Substitutions in a minibinder against a crustacean phosphatase domain

The target is a tyrosine-specific protein phosphatase domain-containing protein from Eumalacostraca. Its site comprises a strand running through V59 to H63, neighbouring helices, and loops near the N-terminus.

Target sequence: MEGVGHIVTLSQEKQPPAGCTERGVHCHLIDVPEFSAPTMAQVDKFIGICEWSHGTGSVVCVHCRMGLGRTGTMLACYLVKYFNKTPQKAIAQIRQLRPYSIETQEQEDAVKDYYEYIRSSLKTNKTNKQSFINRFFCT

Starting binder, 68 residues: QKKIKGSPGNFISFEDENGETFFLPLKPEMKVDEEKLKKIQEKYKNKKLSFDEILDEASEVYRELKKQ

The predicted pose of the binder on its target:
């Protein structure tokens, strides 16, 4: 179905209302403590949900209990992954959208760490990217 | 300054009844007119939506933008 297929909640203390299953929406919790940065594993989980959603023709909504530090950090990583932004440009764009987003140095550093992480993965995953294209066009 | 269209990393935001913000990240393959995004975002400015309304409105925005 075209539309929101996935909800990602970045805080355990706030959940979307019950009824996601009833609407055919997958709800995910990635519990990042307040004022903390997500770990690389948590960013990968978020991006994996985005990839799942994109592969099924749906989109993701993401939210957090309070503040824009955790959400802004994840959105900056989204820009790095899907829009080829440098960490500095991704952070600046999120802050233009919402002033005071990405509230801590740890959160800024997580965007840089994710950038380096996926650049390292791209070197080793070149064959996997080609395999995905081959499956799509050959089958 | 006139910008190149196809605005990378655009997000549409919705505010719920508790003041929390939900973000809809757009896909990079979508060509999104910056003026259209601003118009859509203005539609939801100062609006508080239930969770069900956010799901409905975000889905409609996505479908509208996908048609461009």
């Amino acid at each position: 179905m075209e539309g929101v297929g996935h909800i990602v909640t970045l805080s355990q203390e706030k959940q979307p209302p019950a009824g996601c299953t009833e609407r055919g929406v997958h709800c995910h919790l990635i519990d990042v403590p307040e004022f903390s940065a997500p770990t690389m594993a948590q960013v990968d989980k978020f991006i994996g949900i985005c990839e799942w959603s994109h592969g099924t023709g749906s989109v993701v909504c993401v939210h957090c209990r309070m503040g824009l530090g955790r959400t802004g950090t994840m959105l900056a990583c989204y820009l790095v992954k899907y829009f080829n932004k440098t960490p500095q440009k991704a952070i600046a764009q999120i802050r233009q959208l919402r002033p005071y987003s990405i509230e801590t140095q740890e959160q800024e550093d997580a965007v840089k760490d994710y950038y380096e992480y996926i650049r390292s993965s791209l070197k080793t995953n070149k064959t996997n990217k080609q395999s995905f294209i081959n499956r799509f066009f050959c089958t | 300054q006139k910008k190149i269209k196809g605005s990378p990393g655009n997000f549409i935001s919705f505010e719920d009844e508790n003041g929390e913000t939900f973000f809809l990240p757009l896909k990079p393959e979508m060509k999104v007119d910056e003026e259209k995004l601003k118009k859509i975002q203005e539609k939801y400015k100062n609006k508080k939506l239930s969770f069900d309304e956010i799901l409905d409105e975000a889905s409609e925005v996505y479908r509208e933008l996908k048609k461009q």

The binder lays its second strand alongside the target's strand and its second helix against the N-terminal region. All structures here are generated by a model, and all binding effects are predicted from them rather than measured. Each mutant is compared with the parent sequence, meaning the best design so far.

We begin with D56->W, at a second-helix aspartate that forms a salt bridge with target R23. The mutant ranks about the same and is not kept. Tryptophan finds no stable contact, so the bridge appears dispensable.

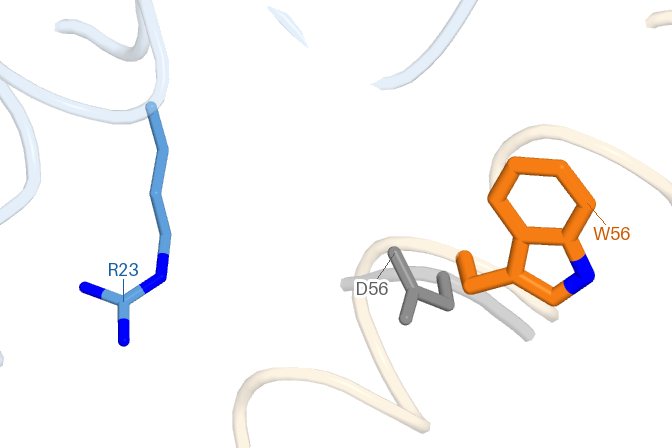
D56->W near target R23, with the old side chain gray, the new one orange and target residues blue. Here and below, any dashes link polar atoms that lie close in one sampled model; the text counts only contacts that most of the models share.

P25->I replaces a second-strand proline resting on target Y78. This ranks better and becomes the parent sequence. Isoleucine reaches target F46, V60, V62 and L75 as well as Y78, and its backbone hydrogen-bonds to H54 and the V60 backbone. It probably helps twice, filling a hydrophobic pocket and supplying the amide hydrogen that proline lacks for strand pairing.

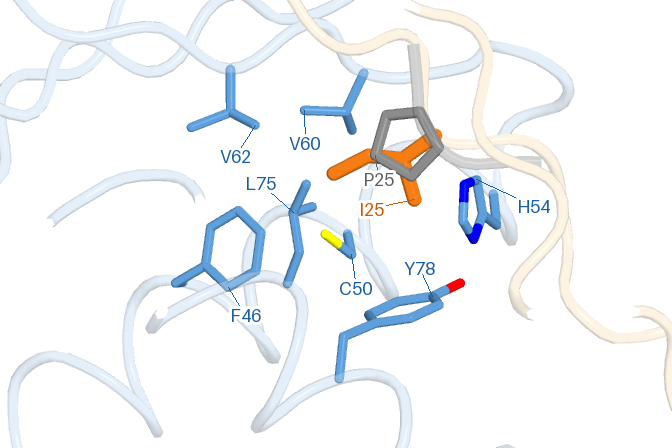
P25->I among target F46, H54, V60, V62, L75 and Y78.

L26->F alters the following loop residue, whose backbone hydrogen-bonds to target Y78. It underperforms in silico. That bond survives, but the ring adds no contact, and binder E15 loses its salt bridge to target R98 while S59 and R63 lose contacts near the target's N-terminus. The extra bulk may shift the binder.

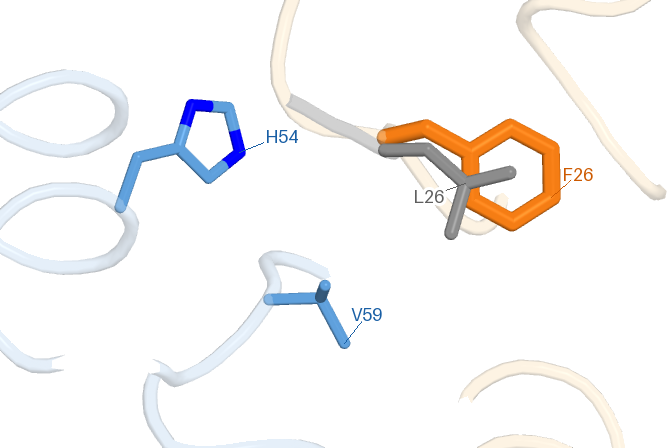
L26->F with target H54 and V59.

P8->R + I25->V + L26->S changes a loop proline grazing target Q93, the pocket isoleucine and the leucine bonded to target Y78. The combination ranks worse. R8 gains a backbone hydrogen bond to target Q93 and S26 keeps its own, but V25, though still paired, packs only against Y78. An underfilled pocket is plausible, although no substitution is isolated.

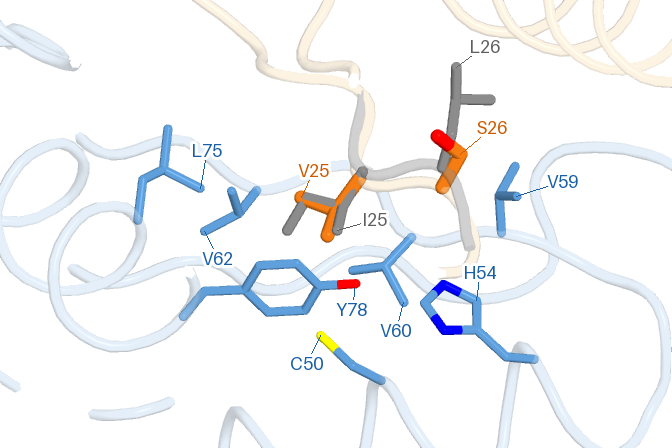
I25->V + L26->S with target H54, V60, V62, L75 and Y78.

F22->Y adds a hydroxyl to a second-strand ring lying against target H63. The ranking is essentially unchanged, and the parent sequence stays. Tyrosine makes the same contact, with no evident partner for its hydroxyl.

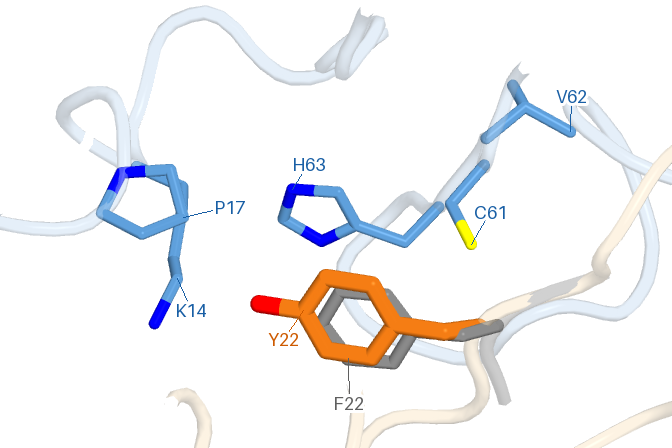
F22->Y beside target H63, K14 and P17.

In the first strand, F11->H replaces a ring nestled among target L75, Y78, L79, I94 and L97. The result ranks worse. Histidine retains only L97, and the binder's E15 salt bridge and I25 bond to target H54 disappear. A smaller, polar ring probably suits this greasy surface poorly.

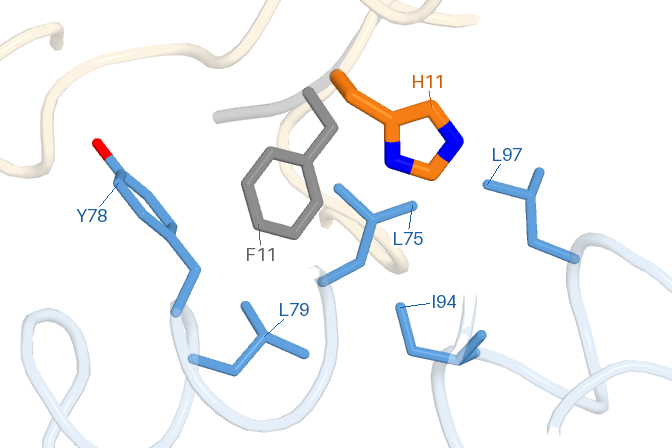
F11->H with target L75, Y78, L79, I94 and L97.

E15->Y + F23->Y + A58->D involves the glutamate paired with target R98, a strand phenylalanine against target T71, L75, L97 and R98, and a helix alanine skimming target V4 and C61. This mutant ranks far worse. Y15 trades the salt bridge for a hydrogen bond and packing, Y23 loses R98, and D58 has no stable partner. Polar groups in hydrophobic surroundings could be costly, but the three effects cannot be separated.

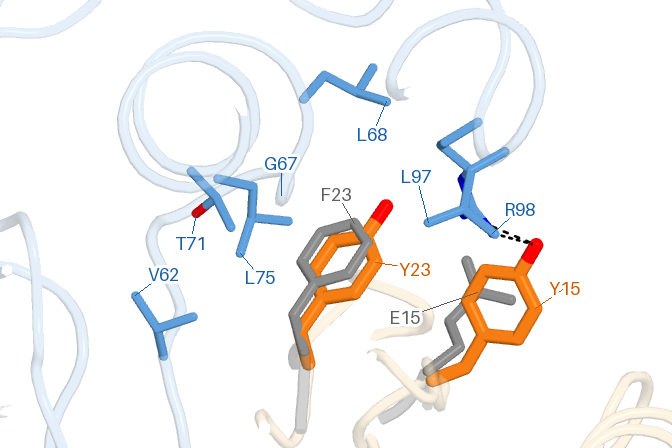
F23->Y + E15->Y with target T71, L75, L97 and R98.

F23->V shrinks that same phenylalanine, which also pairs with the backbone of target V62. It performs on a par with the parent sequence and is set aside. Valine keeps the pairing but packs only against target L75, while binder T21 picks up target R98. The large ring seems unnecessary.

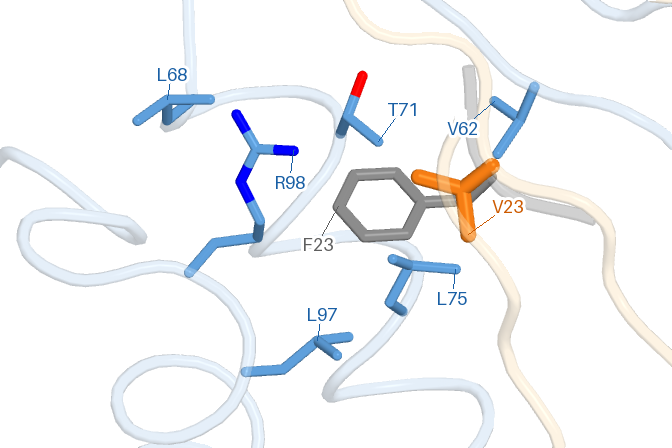
F23->V with target V62, T71, L75, L97 and R98.

On the second helix, L55->Y replaces a leucine touching target V4, I7 and R23. The rank holds level, so leucine stays. Tyrosine exchanges target I7 for V25, apparently an even trade.

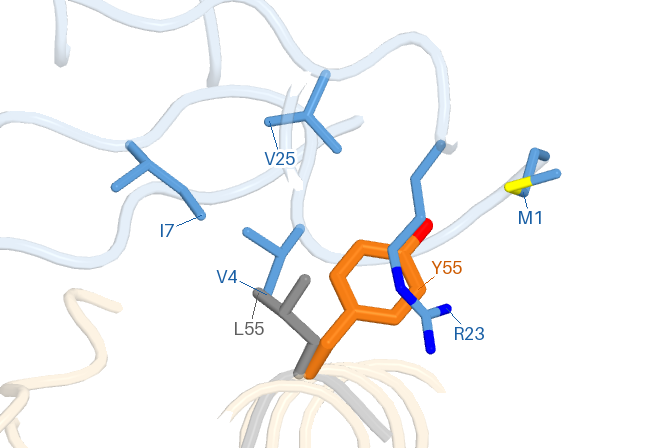
L55->Y among target V4, I7, R23 and V25.

D52->Q neutralizes the helix's other salt bridge to target R23. In silico it makes little difference and is not retained. Glutamine hydrogen-bonds to the arginine instead, suggesting that the charge is optional.

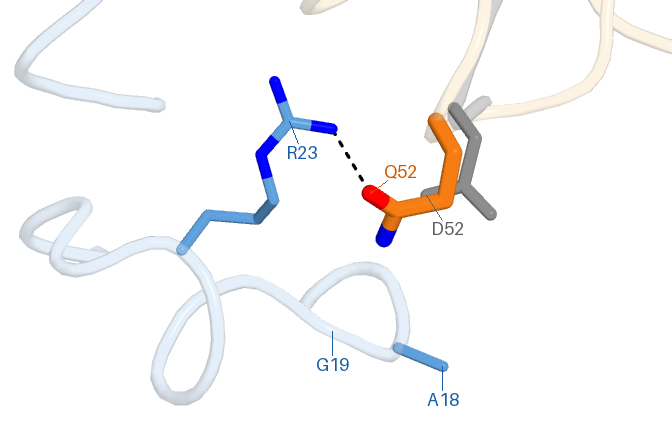
D52->Q near target R23.

A58->L enlarges the alanine that only brushes target V4 and C61. The mutant underperforms in silico. Leucine packs against C61, but binder L24 loses that cysteine, F51 loses target C20, and Y62 loses its bond to the backbone of target G57. Crowding seems likely, and might also apply to the earlier aspartate.

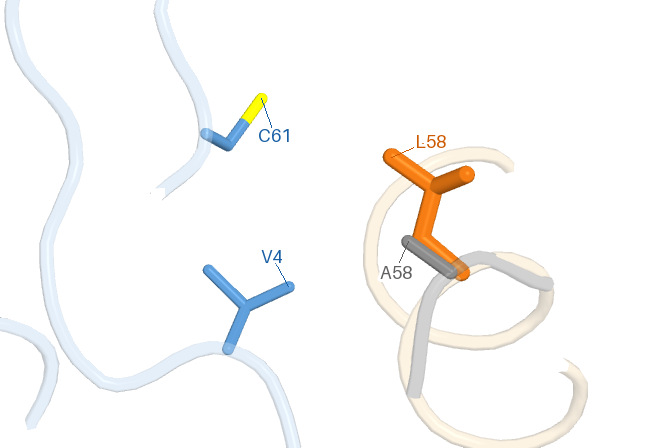
A58->L with target V4 and C61.

G9->A adds a methyl to a loop glycine just within reach of target Y78, L79 and F83. It ranks no differently and is left behind. Alanine merely skims target L79 and Q93, presumably burying too little to matter.

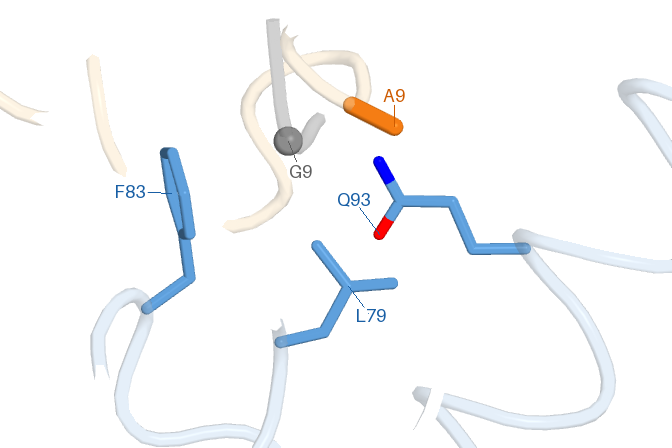
G9->A near target L79, F83 and Q93.

I25->Y puts an aromatic ring where isoleucine meets target F46, V60, V62, L75 and Y78. This one ranks worse. Tyrosine preserves strand pairing and most of the packing, but loses its packing on V60 and the hydrogen bond to target H54. The pocket probably fits a branched aliphatic chain better than a long, polar-tipped ring.

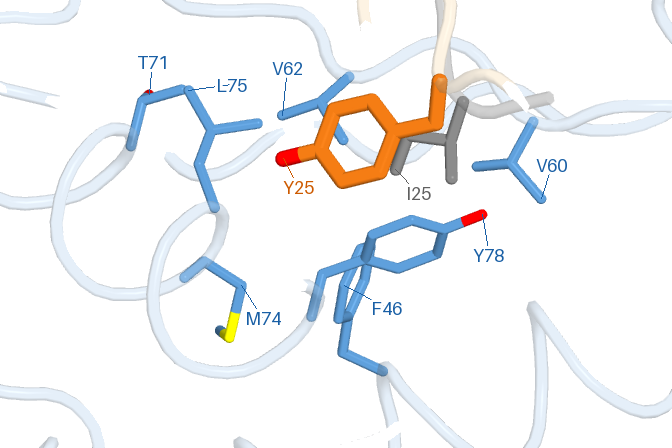
I25->Y among target F46, V60, V62, L75 and Y78.

S13->T changes a first-strand serine in marginal contact with target R98. The mutant roughly ties with the parent sequence, which stands. Threonine packs against target L97 and R98, but these added contacts bring no clear gain.

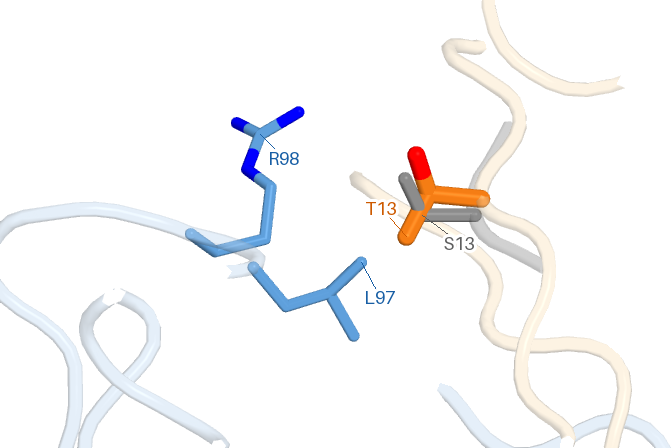
S13->T beside target L97 and R98.

Q41->F + F51->D + L55->I combines a first-helix glutamine grazing target L97 with two second-helix residues, F51 against target I7, P17 and C20, and L55 against target V4, I7 and R23. It outperforms the parent sequence in silico and replaces it. F41 has no stable target contact. D51 packs against target P17 and A18 and hydrogen-bonds to the A18 backbone, while I55 meets target P17, C20, R23 and V25. Binder I54 gains target P17, D16 forms a salt bridge with target K14, and D52 loses its bridge. The helix may sit better against this loop, though no single substitution can take the credit.

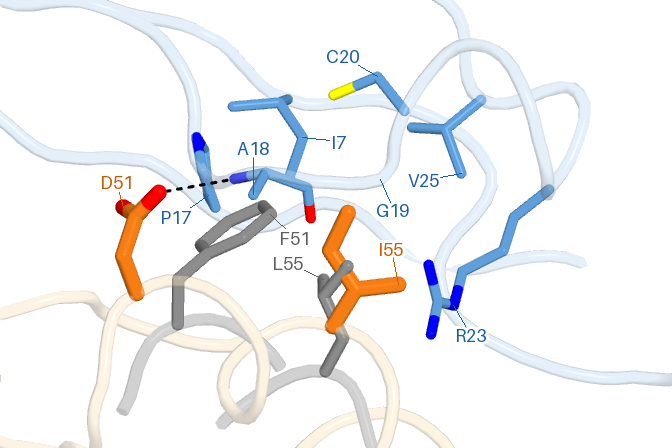
L55->I + F51->D with target P17, A18, C20, R23 and V25.

F22->I + I25->W + E29->V changes the ring now against target P17 and H63, the pocket isoleucine, and a glutamate with no lasting contact. Together they rank far worse. I22 touches target C61 and H63, and V29 has no stable partner. W25 hydrogen-bonds to target Y78 but loses F46, V62, L75 and H54, while binder L26 loses its bond to Y78 and P28 leaves target Y82. Tryptophan may be too large for the pocket, though the other substitutions could contribute.

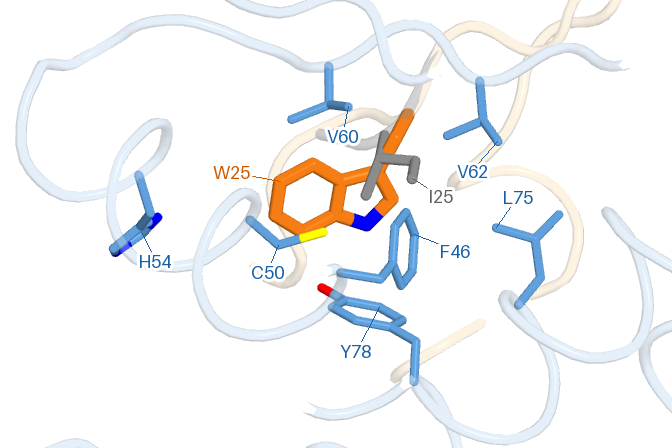
I25->W with target F46, C50, H54, V60, V62, L75 and Y78.

The best design is therefore P25->I + Q41->F + F51->D + L55->I. It ranks better than the start, and its interface is predicted with confidence.

Final binder: QKKIKGSPGNFISFEDENGETFFLILKPEMKVDEEKLKKIFEKYKNKKLSDDEIIDEASEVYRELKKQ

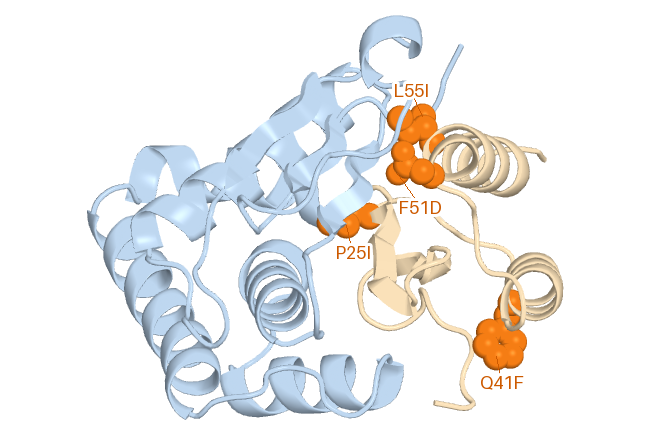
The final complex, with the target pale blue, the binder pale orange and side chains that differ from the start as orange spheres.

The predictions favor a binder strand that pairs through positions 23 and 25 with target V62 and V60. Position 25 does best with isoleucine in the pocket lined by target F46, V60, V62, L75 and Y78; proline and tyrosine rank lower, as do the combinations containing valine or tryptophan. At binder position 11 they prefer hydrophobic phenylalanine to histidine against target L75, L79, I94 and L97. On the helix, they favor D51 and I55 against the target's P17 to V25 stretch, tested only together with F41.

Binder positions 22, 23 and 55 tolerate some variation, and neither salt bridge to target R23 appears essential alone. The predictions argue against enlarging binder A58 or putting phenylalanine at 26, where the modelled interface loses contacts elsewhere.